The target is a VOC family protein from Erythrobacter. Its site combines a helical face, exposed loop backbone and several charged side chains, and the binder is a nanobody. All structures and binding outcomes here are computed predictions, not assay results.

Target sequence: METALEHRAFDVGFVTRDAEPMQRFYQDVLGLQHVATIPVGPDTLIKLAYGRSILKLYVPAAPPTPSADPERWASQAGIRYITVPVDDARATLERCRNAGAPIYSEIVELPADRRAAIVGDPDGNAIELFEDPASMARKTGETA

Starting nanobody: EVQLVESGGGLVQAGGSLRLSCVASGINIGSYANAWYRQPPGNERDWVATIWRGGTNYADSVKGRFTVSRDNAKNTLYLQMNSLEPEDTATYYCWDIGKWIWGQGTLVTVSS

Modelled complex:
Amino acid sequence: METALEHRAFDVGFVTRDAEPMQRFYQDVLGLQHVATIPVGPDTLIKLAYGRSILKLYVPAAPPTPSADPERWASQAGIRYITVPVDDARATLERCRNAGAPIYSEIVELPADRRAAIVGDPDGNAIELFEDPASMARKTGETA
Amino acid sequence: EVQLVESGGGLVQAGGSLRLSCVASGINIGSYANAWYRQPPGNERDWVATIWRGGTNYADSVKGRFTVSRDNAKNTLYLQMNSLEPEDTATYYCWDIGKWIWGQGTLVTVSS
């Protein structure tokens, strides 16, 4: 029997001044699915689904100041990146590259056939593309 | 109105150089990342180079020969192309990821 926690995930919210490029990137390049656009007074909230997680784009009517150095994600404390689990990090990285995204880190091979890369979204936020064969629910029953 | 306009294409002999320009209007070049693409005759559009505040990235086929740069005060993206080869013949396009917008293209023909 699955527990309620197995269906829960963190959501993430970005404040952005321009939703359309962000939607194009997350929907067309990363494959997130638009599920809602909600007025919040004069502001707009856009919800994009990825599995059990929601990526929220909050678009204030008064445009926010851009982040000073989003691409220098490791040089400042705080929330600096998100991870997008993917089935094929190399293929996903190439889609991001072909969309003109900055590549903050090329593929790094990790133990247990894992791999990661880091790209910038249209606002420069650091997005880790992470491939983990175990998390893809392999049906072999193998254990490490 | 938002536009990216490429220029500087033309006919050049192999081994030669060209500098392409992409002038933006209605948006600010360099708000985040910009890129160059090219479409060889009869082929798909291929990524060439990306520039952002923290760095640059190049396709392997152009690395060492092409340099992307930008001048934010002139709202212009550049592609310096050196040691041109016939395989570099293509229409070159400017791209702004922050607005998800293309330019109209400028043709580069490299004769052997």

Numbering runs sequentially along each chain, not by an antibody scheme. Each step mutates the incumbent, the best nanobody so far.

## Step 1: G54Y

Problem: Binder G54, in CDR2, only grazes target E71. Claim: G54Y gives a better predicted binder than the starting design. Agree or disagree?

Solution: Agree, it is predicted to bind better, and G54Y is kept. The tyrosine hydrogen-bonds to target D69 and lies against D69, E71 and R72. It probably helps by engaging a loop that glycine hardly reaches.

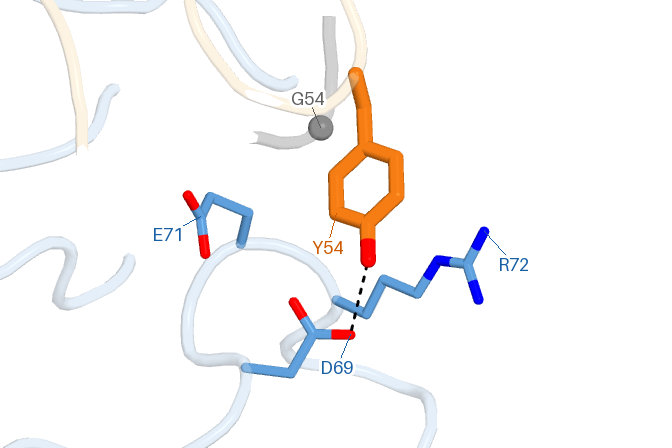
G54Y beside target D69, E71 and R72, with the old residue gray, the new orange and the target's blue. Each close-up shows one of several predicted models, with close polar atoms joined by dashes; some don't hold up in repeat predictions, and the text doesn't count them.

## Step 2: G98D

Problem: Binder G98, in CDR3, brushes target P21 and P122. Is G98D a predicted gain-of-affinity mutation?

Solution: No, predicted affinity falls sharply, and the incumbent stays. No reliable bound arrangement emerges. The new carboxylate may be repelled by target D121 and D123, which flank P122.

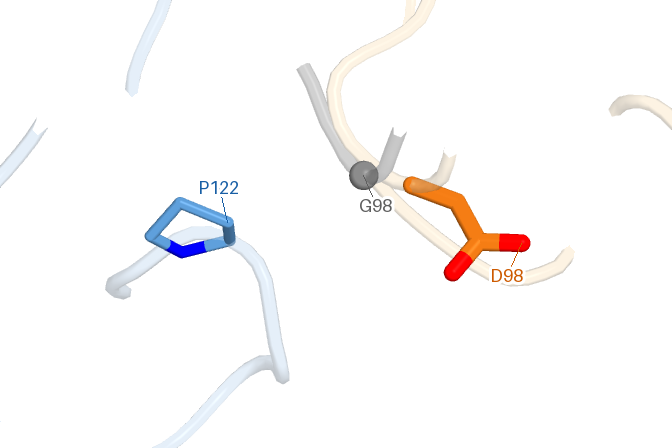
G98D overlaid on the earlier design's pose, near target P122.

## Step 3: Y32R/W95L/G98H/K99F

Problem: In CDR1, binder Y32 hydrogen-bonds to target Y104 and the D121 backbone. In CDR3, W95 bonds to target A99's backbone, G98 skims target P21 and P122, and K99 salt-bridges target D18. Following Y32R/W95L/G98H/K99F, how does predicted binding compare with the incumbent's?

Solution: It is far worse, and the set is discarded. The complex cannot be modelled with confidence. Losing those polar bonds is a plausible cause, but no single mutation can be blamed.

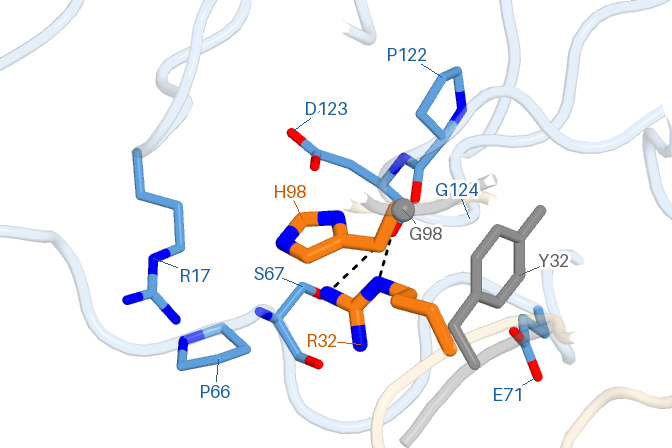
Y32R and G98H with target R17, E71, P122 and D123.

## Step 4: Y54P

Problem: Binder Y54 rests on target D69, E71 and R72. Does Y54P weaken or strengthen predicted binding?

Solution: It weakens it greatly, so Y54 stays. The binder's placement becomes uncertain. Proline cannot reproduce the hydrogen bond to target D69, and its constrained backbone may distort CDR2.

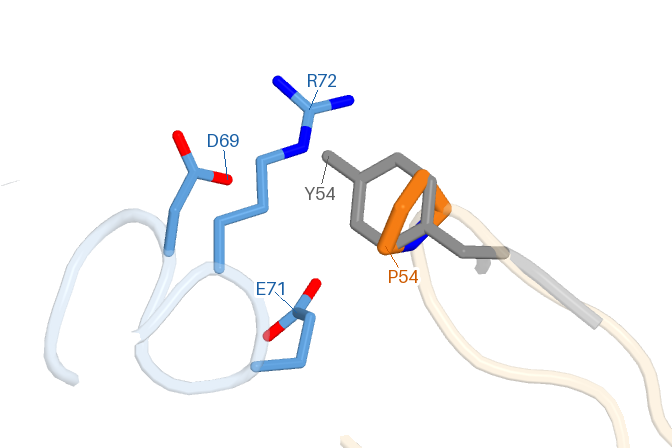
Y54P beside target D69, E71 and R72.

## Step 5: G98K

Problem: Binder G98 makes only glancing contact with target P21 and P122. Can you assess whether G98K makes a better or a worse predicted binder?

Solution: A better one, which becomes the incumbent. The contacts do not explain why: lysine merely brushes the same prolines, and binder T50 loses a hydrogen bond to target G100's backbone. Attraction to nearby acidic residues would fit both this result and aspartate's.

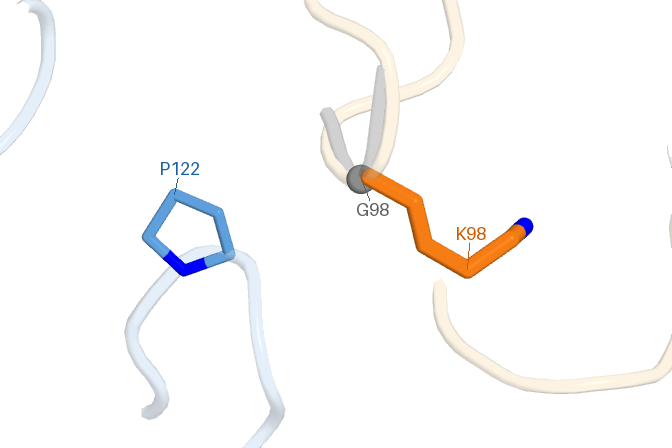
G98K near target P122.

## Step 6: T50E/N57R/K98L/K99F

Problem: In CDR2, binder T50 skims target G100 to P102, and binder N57 hydrogen-bonds to target R97. Binder K98 grazes the two prolines, while K99 pairs with target D18. Does T50E/N57R/K98L/K99F weaken predicted binding?

Solution: Yes, severely, and the incumbent stands. No dependable pose is found. The set removes both lysines and places an arginine near target R97, so poorer charge matching is plausible, though no mutation is isolated.

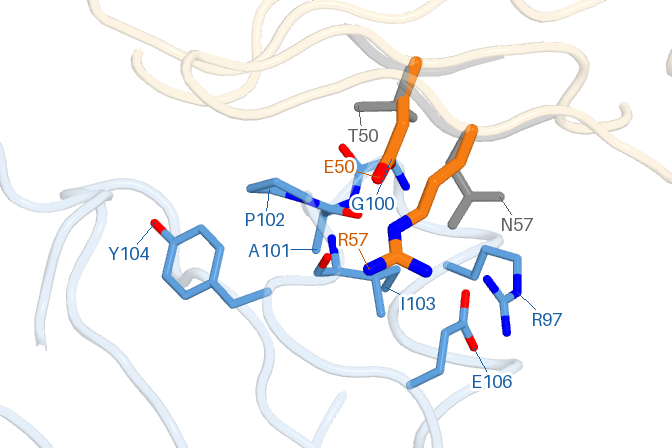
N57R and T50E overlaid on the earlier pose, near target R97 and G100 to Y104.

## Step 7: T56A

Problem: Binder T56, in CDR2, has no consistent contact with the target. Claim: T56A gives a better predicted binder than the incumbent. Agree or disagree?

Solution: Disagree; predicted binding is about equal, and T56 stays. Alanine makes no lasting contact either, which probably explains the tolerance. Binder T50 regains its bond to target G100 without evident benefit.

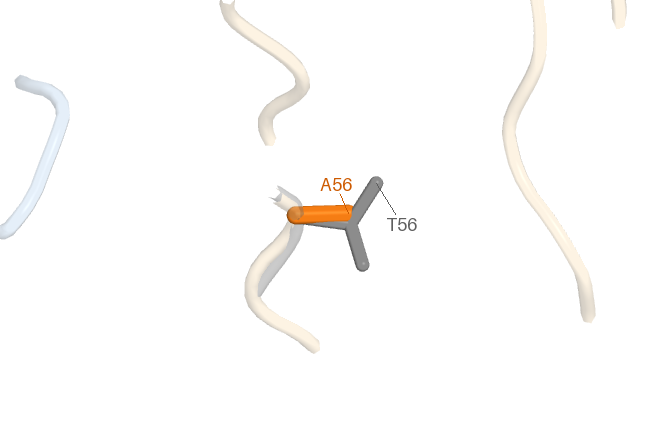
T56A, with no target residue close enough to draw.

## Step 8: W100I

Problem: Binder W100, in CDR3, nestles against target P21, R24, F25, V29 and P122. Is W100I expected to gain affinity?

Solution: No, computed affinity drops steeply, and W100 is retained. The variant has no trustworthy pose. Isoleucine is hydrophobic too, but probably cannot cover this largely nonpolar patch as the broad indole ring does.

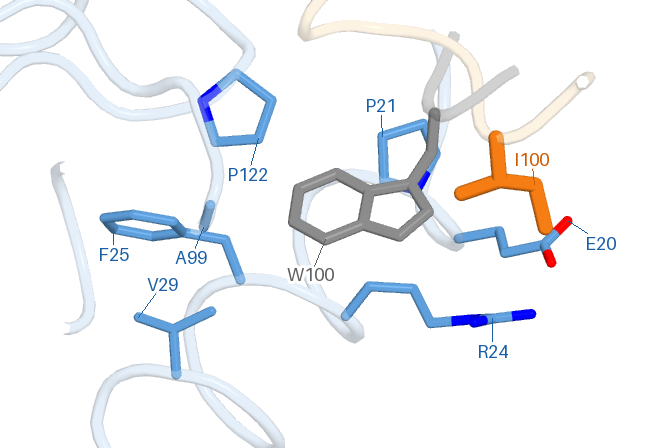
W100I overlaid on the earlier pose, near target P21, R24, F25 and V29.

## Step 9: R53V

Problem: Binder R53, in CDR2, forms a salt bridge with target D69. Following R53V, how does modelled binding compare with the incumbent's?

Solution: It is much worse, so R53 remains. How the variant would sit is unclear. Short, neutral valine cannot form the bridge, which likely helps hold CDR2 against this acidic loop.

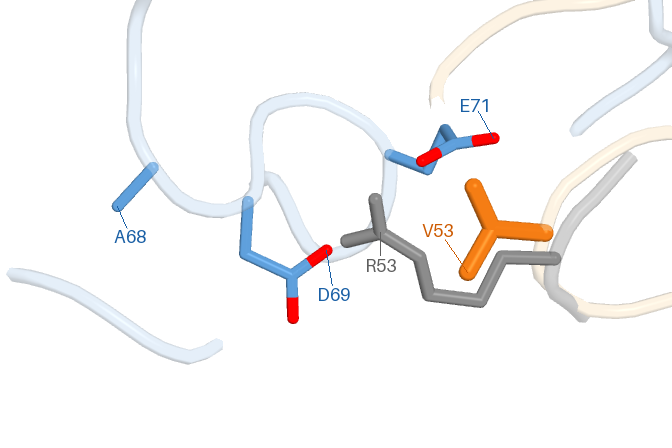
R53V overlaid on the earlier pose, near target A68, D69 and E71.

## Step 10: A33S/N57S/I97F/K99R

Problem: Binder A33, in CDR1, touches target P102, and binder N57 bonds to target R97. In CDR3, I97 lies on target A101 and P122, while K99 pairs with target D18. Does A33S/N57S/I97F/K99R weaken or strengthen predicted binding?

Solution: It strengthens it, and all four mutations carry forward. Binder S33 adds a hydrogen bond to target G100's backbone, and F97 spreads across target F25, A99 to P102, D121 and P122. Binder R99 keeps the salt bridge despite the nearby positive charge of target R17, while S57 loses the hydrogen bond. Fuller packing and the new bond may outweigh these costs, but the credit belongs to the set.

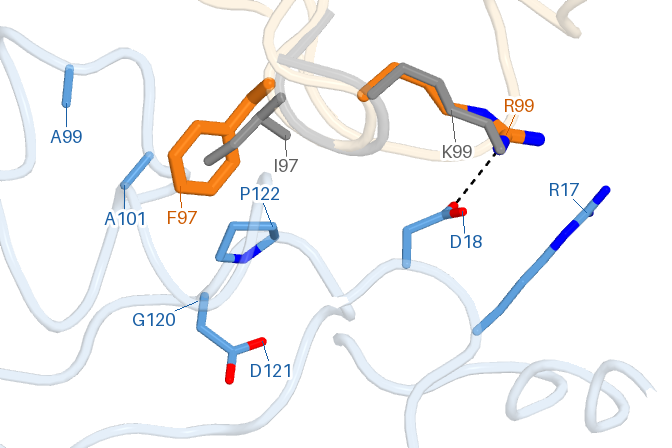
I97F and K99R with target R17, D18, A101 and P122.

## Step 11: W100D

Problem: Binder W100 now covers target P21, R24, F25 and P122. Would you expect W100D to make a better or a worse binder?

Solution: A far worse predicted binder, and it is set aside. No convincing complex forms. Aspartate probably loses the ring's packing, as isoleucine would, and also brings charge to a mostly nonpolar surface.

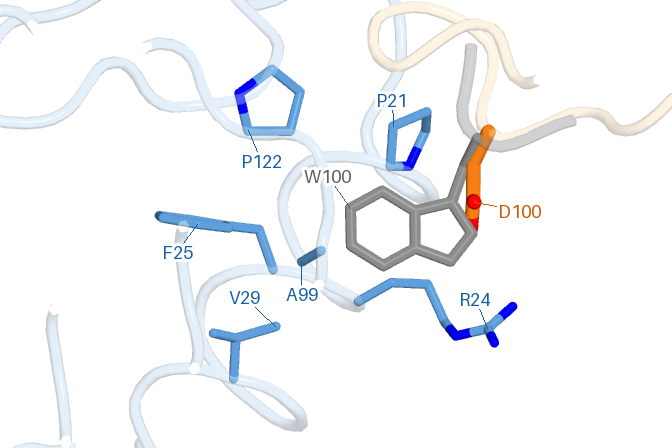
W100D overlaid on the earlier pose, near target P21, R24, F25 and P122.

## Step 12: Y54Q

Problem: Binder Y54 still hydrogen-bonds to target D69 and leans on E71 and R72. Does Y54Q weaken predicted binding?

Solution: No, it looks about the same, and the incumbent keeps Y54. Binder Q54 bonds through its backbone to target E71, which binder R53 now also presses against. These contacts may compensate, suggesting that a ring is not essential here.

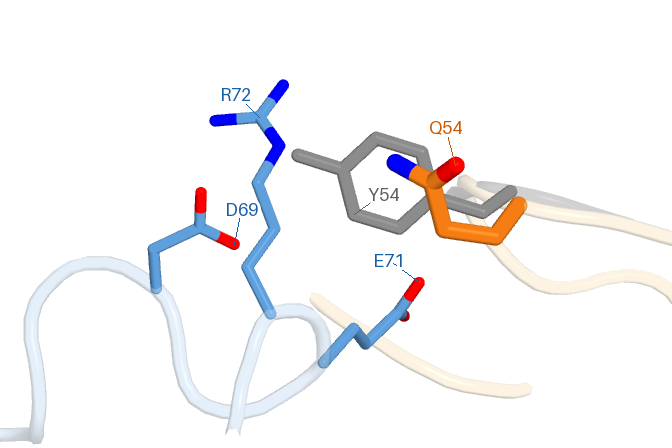
Y54Q beside target D69, E71 and R72.

## Step 13: S33R/Y54F/F97V/W100P

Problem: Binder S33 and Y54 hydrogen-bond to target G100 and D69 respectively, while binder F97 and W100 both meet target F25 and P122. Claim: S33R/Y54F/F97V/W100P improves predicted binding. Agree or disagree?

Solution: Disagree; it is predicted to bind far worse and is dropped. Its pose is unresolved. Shrinking both CDR3 aromatics may undo their packing, consistent with steps 8 and 11, though the other mutations could contribute.

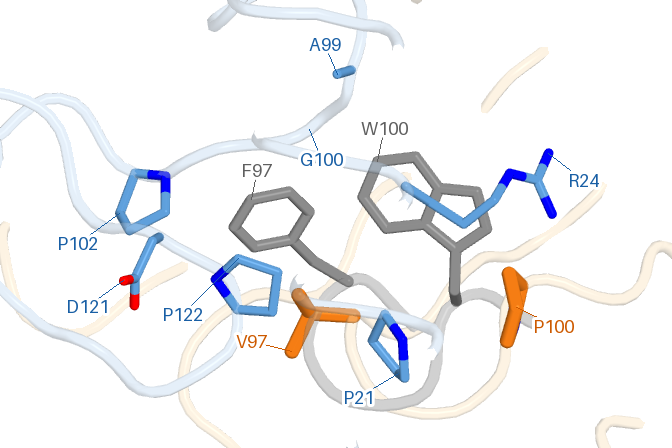
F97V and W100P overlaid on the earlier pose, near target P21, R24, P102 and P122.

## Step 14: I29L/R53G/Y54D/R99G

Problem: Binder I29, in CDR1, makes no persistent contact. Binder R53 and Y54 grip target D69 and E71, and binder R99 pairs with target D18. Does I29L/R53G/Y54D/R99G bring a predicted gain of affinity?

Solution: No, it reduces predicted affinity, and the incumbent holds. Binder D54 and K98 gain salt bridges to target R72 and D123 respectively, but those to target D69 and D18 vanish. Binder Y32 also loses contacts, including its bond to target Y104. Together, the losses seem to outweigh the gains.

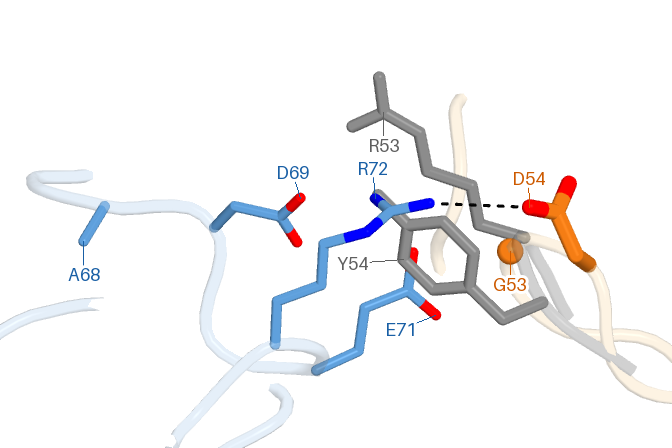
Y54D and R53G with target A68, D69, E71 and R72.

## Step 15: A35V/Y54M/K98P/R99P

Problem: Binder A35, in CDR1, grazes target G100, and Y54 bonds to target D69. Binder K98 brushes target P21 and P122, while R99 bridges to target D18. Following A35V/Y54M/K98P/R99P, how does predicted binding compare with the incumbent's?

Solution: It is far worse, and nothing is carried forward. No reliable structure shows why. Consecutive prolines remove positive charge and may bend CDR3 between its aromatics, but their effect is not isolated.

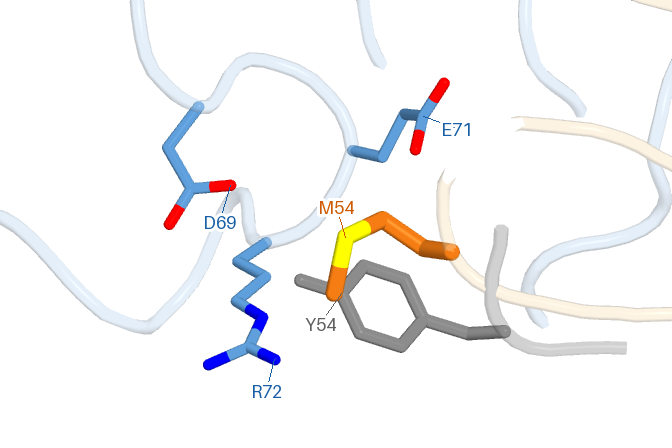
Y54M beside target D69, E71 and R72.

## What this target wants

The best design carries A33S/G54Y/N57S/I97F/G98K/K99R. It is predicted to bind far better than the start, with a confidently modelled interface.

Final nanobody: EVQLVESGGGLVQAGGSLRLSCVASGINIGSYSNAWYRQPPGNERDWVATIWRYGTSYADSVKGRFTVSRDNAKNTLYLQMNSLEPEDTATYYCWDFKRWIWGQGTLVTVSS

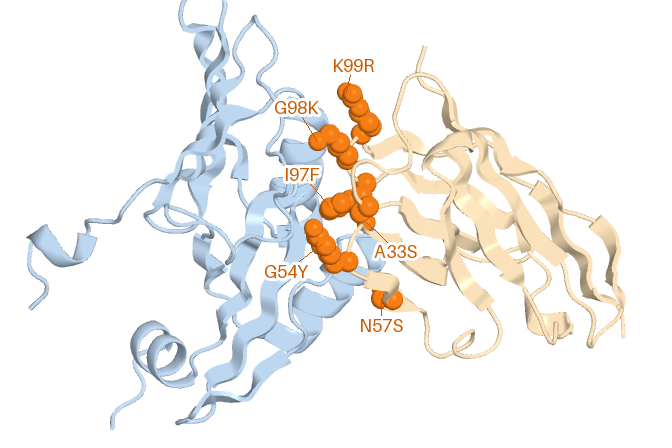
The final complex, with the target pale blue, the binder pale orange and side chains that differ from the start as orange spheres.

The predictions favor broad aromatic packing. Binder W100 covers the patch around target F25, with F97 alongside, although F97 arrives only within a group. Binder S33, Y37 and W95 hydrogen-bond to the target backbone from N98 to G100, and binder Y32, W47 and W52 add packing. None of these six is tested alone.

Around that core, the predictions favor positive side chains at binder positions 53, 98 and 99, with 53 facing target D69 and 99 facing target D18. Binder position 54 accepts tyrosine or glutamine, and 56 tolerates alanine. They disfavor aspartate at 98, proline at 54, giving up the salt bridge at 53, and replacing W100 with a smaller side chain.